Student: Which surface of the target, a DUF3303 domain-containing protein from Mycobacterium, does this 67-residue minibinder cover? Here are the sequences.

Target: MTKSAQALVCFLVEWYQGGPIGLSADDAAVHLLRAASASERLGEPVDLVLVLTMPADSTLFAVFTSADVEAVIHACQRAGWPADRITADVQPWLPAGNPCDGAAVR

Starting binder: QIQIFLRNRSPETVEALAKIFRRRIRSSKSSRRRKILVKVLAALAKVFKGDDDFDAEEFVRELLAEQ

Predicted starting complex, target first:
């Protein structure tokens, strides 16, 4: 319920084949936003930040933020687009200025 | 032709995106994939600024030169 104290991490997801290849960035984003909404309802929140298509190179990129890589994996699976690669930024990106950033993680 | 959907342009988002792509580039063993990822960073830099004064190619070169 009150889980806003968790650190958020960026995850770069790549797809090289299948349904996402050939879609416009907007069409892929609509699909992924629906998946993110479903994940949030299931208690595994992810936020879509970026979709980028490289049609000449047969690659779709997406960036999500989430507390957990498993949430991103499950969102992609629920979208019907299992990820071909996921890269994580292992150092969380948190806003500065919180006076109690210690073990409480907020 | 690269197409981009971006949820927001906050400075935190811009920095996070640059950081994750740089990490991906540094971990790549394929020169072809690195070349693709550099094109991605350049395209993102242009979208973030949308300003004639911003040199997206210089920004990408500086970002990739960091250790």
């Amino acid at each position: 319920m009150t889980k806003s104290a968790q650190a958020l991490v960026c995850f770069l997801v790549e797809w090289y084949q299948g349904g996402p290849i050939g879609l416009s960035a907007d069409d892929a984003a609509v699909h992924l936003l629906r998946a993110a909404s479903a994940s949030e309802r299931l208690g595994e929140p992810v936020d879509l930040v970026l979709v980028l298509t490289m049609p000449a190179d047969s690659t779709l990129f997406a960036v999500f933020t989430s507390a957990d890589v498993e949430a991103v994996i499950h969102a992609c699976q629920r979208a019907g687009w299992p990820a071909d690669r996921i890269t994580a930024d292992v150092q969380p990106w948190l806003p500065a200025g919180n006076p109690c950033d210690g073990a409480a993680v907020r | 032709q690269i197409q981009i959907f971006l949820r927001n342009r906050s400075p935190e988002t811009v920095e996070a995106l640059a950081k994750i792509f740089r990490r991906r580039i540094r971990s790549s063993k394929s020169s072809r994939r690195r070349k693709i990822l550099v094109k991605v960073l350049a395209a993102l830099a242009k979208v973030f600024k949308g300003d004639d004064d911003f040199d997206a190619e210089e920004f990408v070169r500086e970002l990739l030169a960091e250790q």

Tutor: It covers a largely hydrophobic sheet face, including target L12, L50, L52 and F61, bordered by acidic E14, D57 and D89. Two binder helices lie across it, and a binder strand pairs with target V51 and T53. All structures and outcomes here come from computation, not experiment.

Student: What do the binder replacements R32L and L37D do?

Tutor: R32 forms a salt bridge with target D57, and L37 rests on target F61. The pair is predicted to weaken binding. The bridge disappears and aspartate hardly reaches F61; either loss could be responsible.

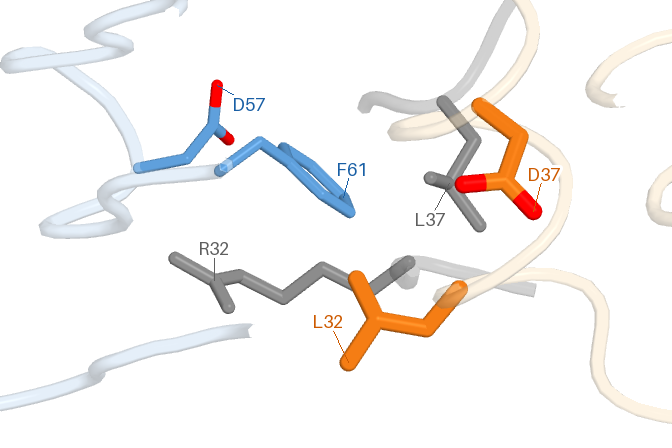
L37D and R32L near target D57 and F61, with old side chains gray, new ones orange and target residues blue. Throughout, dashed lines are the polar contacts of just the one model drawn; the text counts only contacts that most of the models share.

Student: And I2F with R24Y?

Tutor: I2 touches target L52 and M54, while R24 meets L12, R85 and T87 and pairs with E14. The modelled interface deteriorates. Tyrosine hydrogen-bonds to the T87 backbone, but that probably cannot repay losing the E14 salt bridge and position 2's contact with L52.

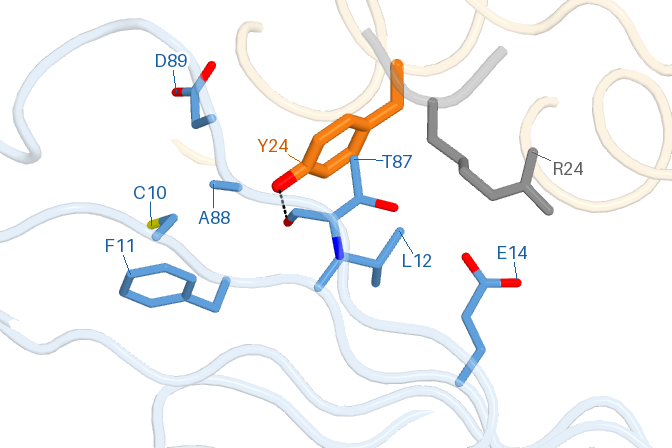
R24Y near target L12, E14 and T87.

Student: What about R7P and V40A?

Tutor: R7 hydrogen-bonds to the backbone of target L48 and V49; V40 sits against L52, M54 and F61. Predicted binding is stronger, so both replacements enter the current lead. Proline loses those hydrogen bonds, but alanine keeps all three neighbours, and binder L6, R23 and R33 gain contacts with target L50, D89 and Y16, respectively. Perhaps the smaller residue lets the helix settle, though neither replacement is isolated.

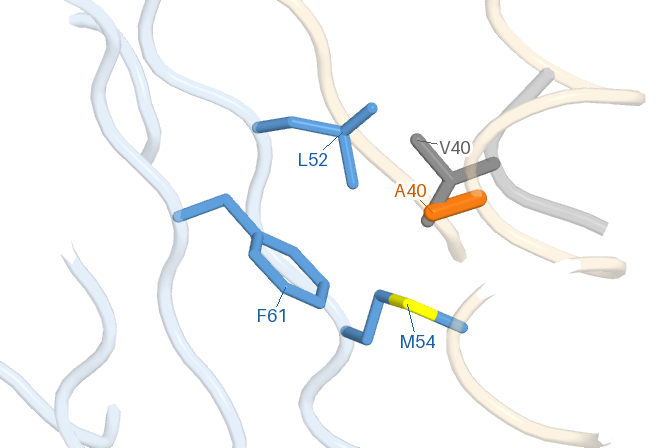
V40A beside target L52, M54 and F61.

Student: How do L6F and F21L compare with that lead?

Tutor: L6 touches target L50, and F21 spans L12, L50 and F61. This variant is predicted to bind more weakly. F6 retains L50, but L21 reaches only L12, suggesting that leucine underfills the space.

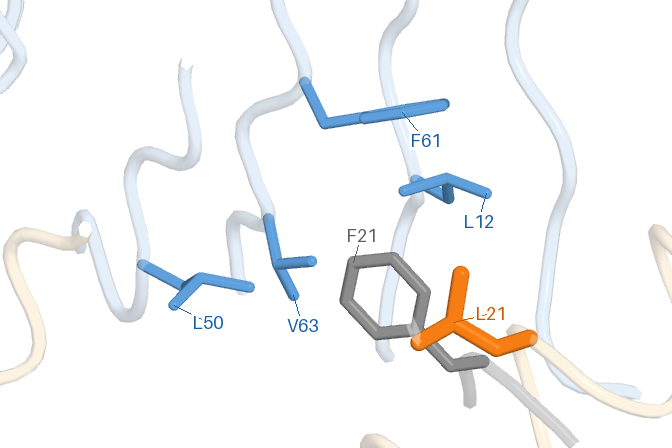
F21L among target L12, L50, F61 and V63.

Student: What follows from Q1I and I20Q?

Tutor: Q1 only grazes target T53 and P55, whereas I20 lies against C10, F11, L12 and D89. The result is inferior by the score. Position 1 stays marginal. Q20 bonds to the target's T87 backbone but loses F11, and a polar amide may suit this greasy patch poorly.

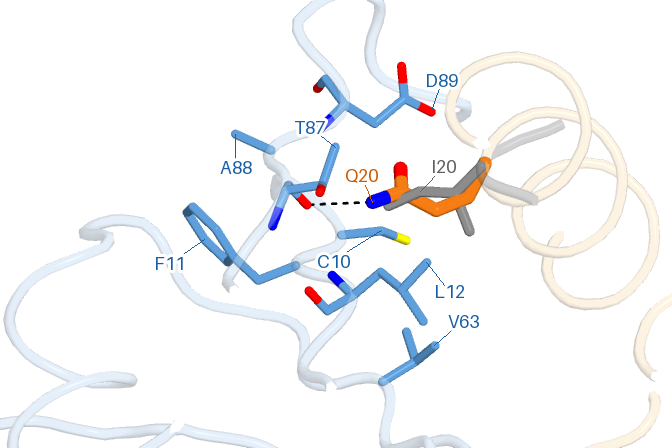
I20Q near target C10, F11, L12 and T87.

Student: Suppose the step is K19G with K39E.

Tutor: K19 brushes target D89; K39 touches M54 and forms a salt bridge with D57. Predicted binding is about the same, and the lead stays. Glycine makes no steady contact, and glutamate keeps M54 while facing a like charge, so the bridge seems dispensable.

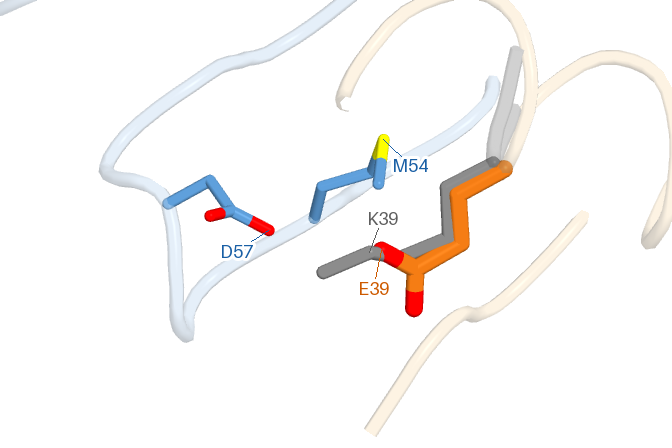
K39E beside target M54 and D57.

Student: What happens with E12L and L37F?

Tutor: Binder E12 has no steady partner, and L37 touches target F61. The modelled interface deteriorates sharply. The new leucine reaches target C10 and V49, and phenylalanine adds E14, but binder Q3 loses a hydrogen bond to T53 and F5 loses its side-chain contacts with L48 and V51. The new contacts may pull the strand out of position.

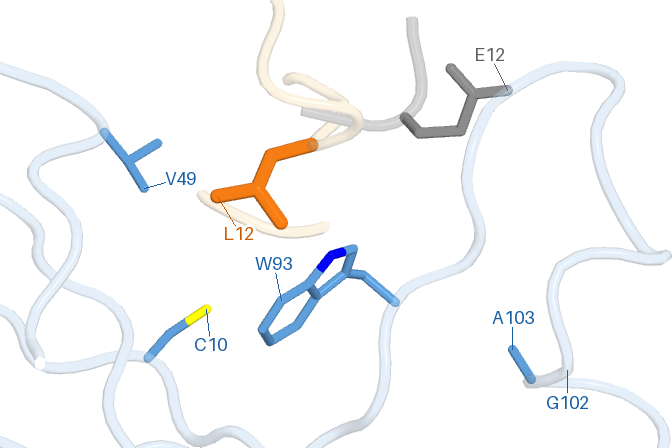
E12L near target C10, V49 and W93.

Student: And R23F with L44E?

Tutor: R23 touches target D89 and bonds to the A88 backbone; L44 rests on target L50. Predicted binding is far weaker, with no reliable pose from which to read contacts. A charge against hydrophobic L50 is one plausible cost, and losing the arginine another.

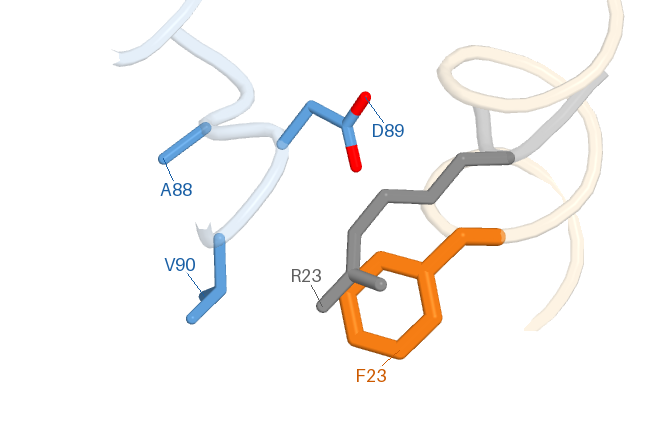
R23F near target A88, D89 and V90, with the variant laid onto the earlier pose.

Student: How about F21Y and L44R?

Tutor: F21 contacts target L12, L50 and F61, and L44 shares L50. These replacements are predicted to weaken binding greatly, and the binder's placement becomes uncertain. Both bring polar groups to a hydrophobic face, where shedding water is probably costly.

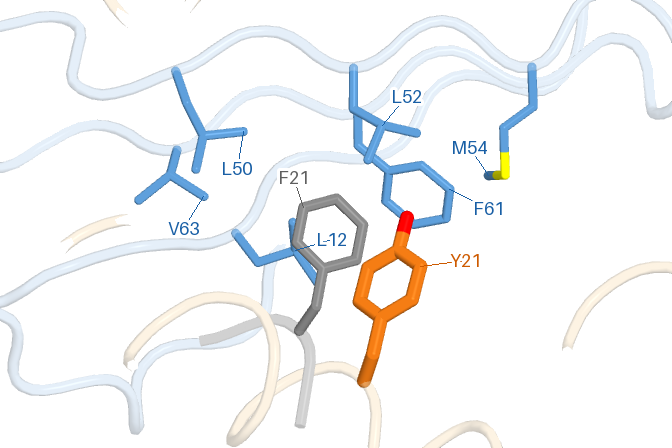
F21Y near target L12, L50 and F61.

Student: What do Q3N and I36V change?

Tutor: Q3 touches target S24 and hydrogen-bonds to A25 and T53; I36 meets M54, D57 and F61. The modelled interface is essentially unchanged, so the lead stands. The shorter residues preserve the hydrogen bonds and position 36's neighbours, which likely explains the tolerance.

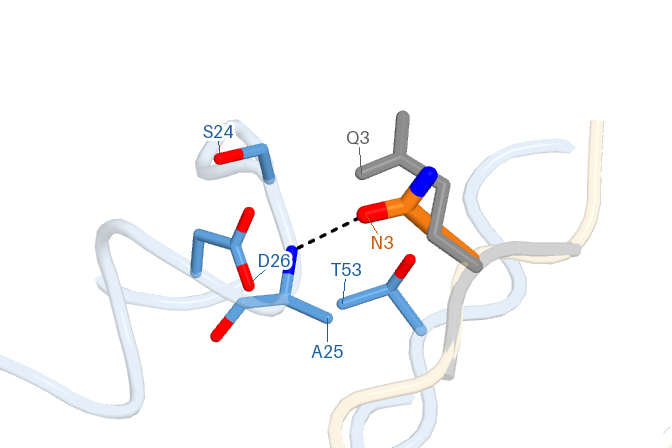
Q3N near target S24, A25 and T53.

Student: Where do K19R and L37W lead?

Tutor: K19 scarcely reaches target D89, and L37 lies on F61. The design is predicted to bind more weakly. Arginine gains a D89 salt bridge and tryptophan adds target L12 and E14, yet binder R23 loses D89 and I36 loses F61. The larger side chains may displace their neighbours.

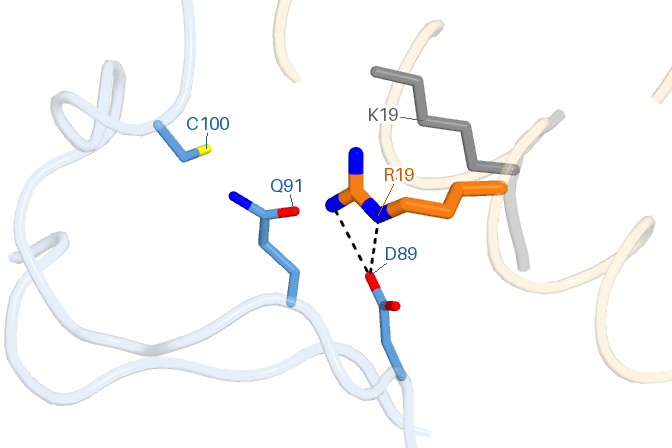
K19R near target D89 and Q91.

Student: And E12M together with F21E?

Tutor: Binder E12 lacks a steady contact, while F21 sits among target L12, L50 and F61. This pair is far inferior by the score. Methionine finds target L94, but glutamate barely meets L12, and binder F5 loses its packing against L48 and V51. Trading the ring for a charge probably unseats the interface.

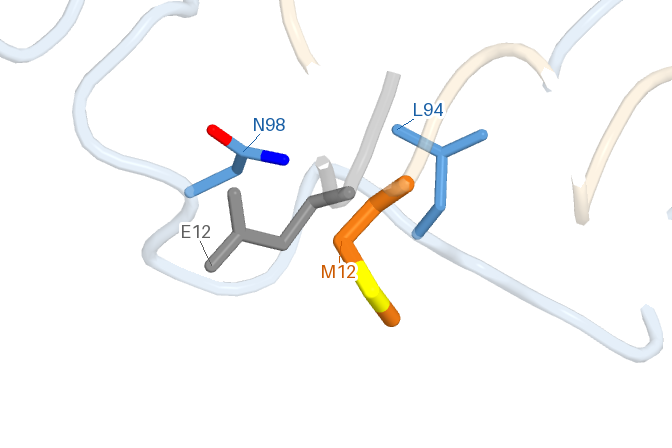
E12M near target L94 and N98, with the old binder laid onto the new pose.

Student: What is the effect of Q3E and F5W?

Tutor: Q3 bonds to target A25 and T53; F5 touches A25, A29, L48 and V51. Predicted binding holds steady, and neither is kept. Glutamate preserves the bonds, while tryptophan adds target L33, V49 and L50, so more contact need not mean a gain.

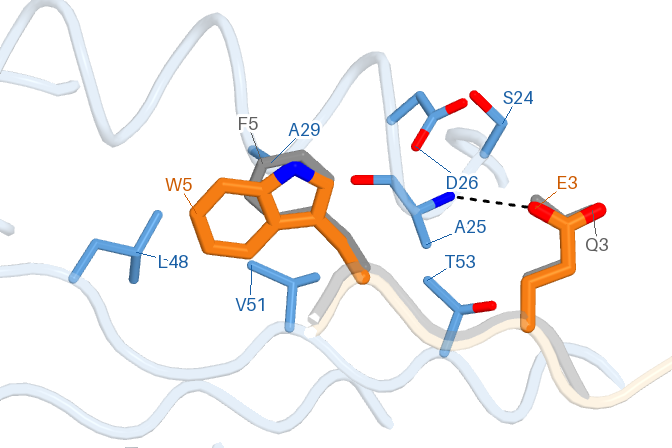
F5W and Q3E near target A25, A29, V51 and T53.

Student: What about E15I and F48K?

Tutor: Neither binder residue touches the target steadily. The modelled interface improves, and both join the current lead. The new residues make no steady contact either, and a few contacts elsewhere vanish, so contacts do not explain the gain. An effect on the binder's fold or charge is conceivable.

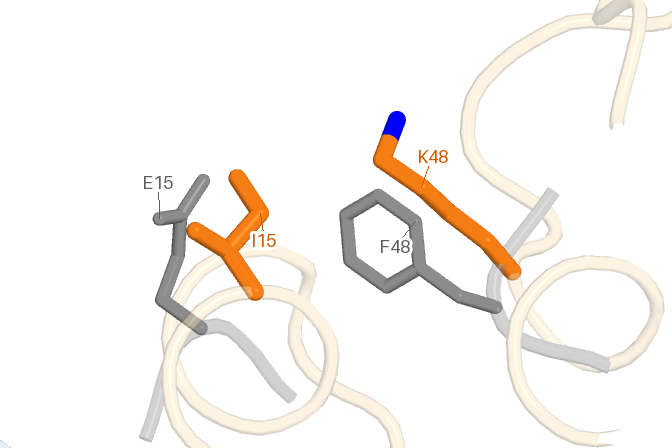
E15I and F48K, with no target residue close enough to draw.

Student: On that lead, what do I2T and F5W do?

Tutor: I2 lies against target L52 and M54, and F5 against A25, A29, L48 and V51. The variant is comparable by the score and is not adopted. Threonine loses M54 while tryptophan spreads farther, reaching target D26 and L33 among others. The effects may be small or may cancel.

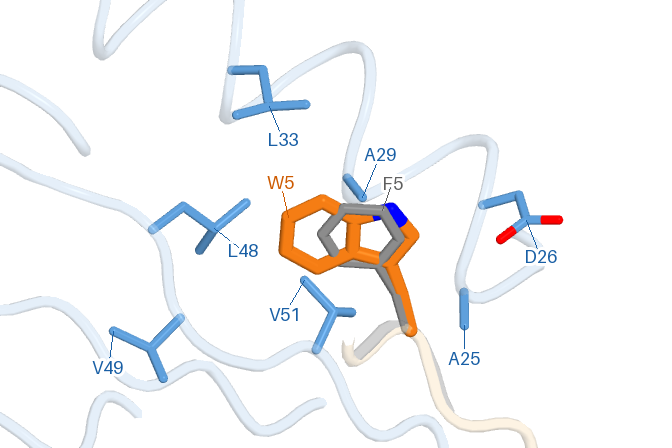
F5W near target A25, D26, L33 and V51.

Student: And I20S with F21K?

Tutor: I20 covers target C10, L12 and D89, beside F21 on L12, L50 and F61. Predicted binding is much weaker, and no trustworthy pose emerges. A small polar residue and a charged one likely strip this helix of its hydrophobic anchor.

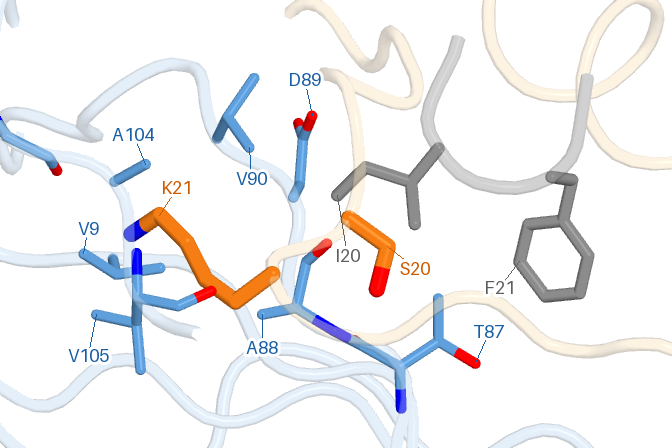
F21K and I20S near target T87, A88 and D89, with the variant laid onto the earlier pose.

Student: How do P7L and R33W fare?

Tutor: P7 skims target V49; R33 touches Y16 and hydrogen-bonds to T59. Predicted binding hardly moves, leaving the lead in place. Leucine has no steady contact, and tryptophan lies against both Y16 and T59, perhaps making up for the lost bond.

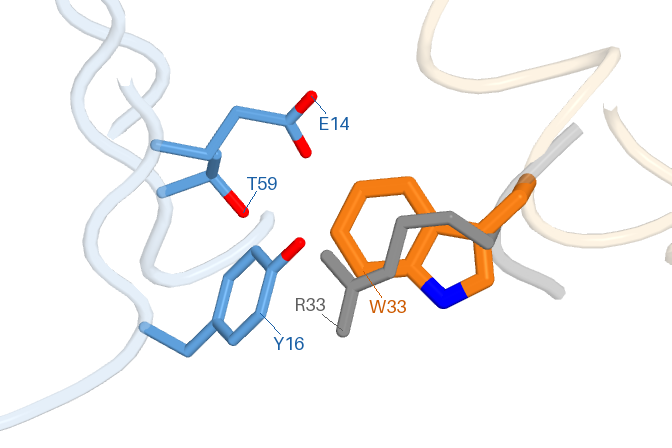
R33W near target E14, Y16 and T59.

Student: What about combining I2T and Q3E?

Tutor: I2 contacts target L52 and M54, and Q3 bonds to A25 and T53. The modelled interface is much as before, so neither is retained. M54 contact goes, but the hydrogen bonds persist, suggesting that strand pairing matters more than these side chains.

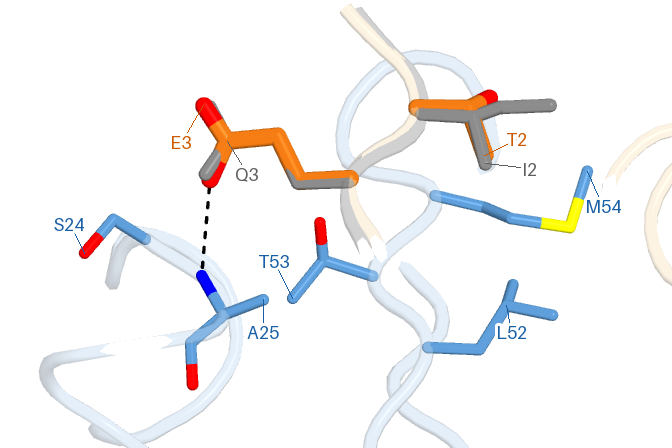
Q3E and I2T near target A25, L52, T53 and M54.

Student: Which design is best overall?

Tutor: The one carrying R7P, V40A, E15I and F48K, which is predicted to bind more tightly than the start, with a confidently modelled interface.

Final binder: QIQIFLPNRSPETVIALAKIFRRRIRSSKSSRRRKILVKALAALAKVKKGDDDFDAEEFVRELLAEQ

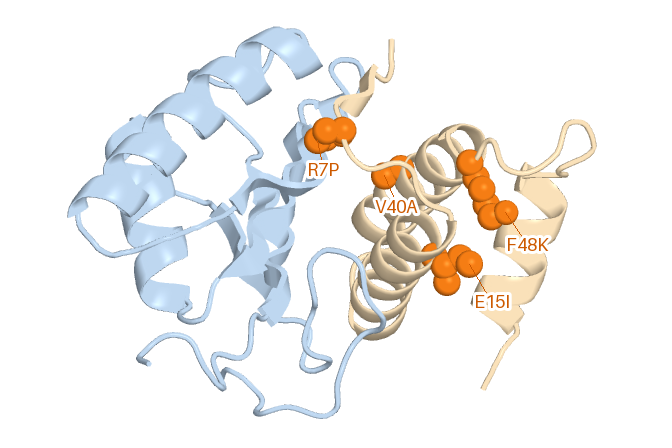
The final complex, with target pale blue, binder pale orange and side chains differing from the start as orange spheres.

Student: So what does this target want from a binder?

Tutor: The predictions favor a strand pairing through binder positions 3 and 5 with target T53 and V51, with an aromatic residue at 5. Over the sheet, they favor hydrophobic I20, F21, L37 and L44, and accommodate a small alanine at 40. Binder R24 opposite target E14 looks worth keeping, whereas the K39 salt bridge appears optional.

Since replacements come in pairs, individual roles remain inferences. Still, the predictions argue against polar or charged residues at 20, 21, 37 and 44, a smaller side chain at 21, bulky rings at 37, and hydrophobic additions at binder position 12, which accompany loosened strand contacts.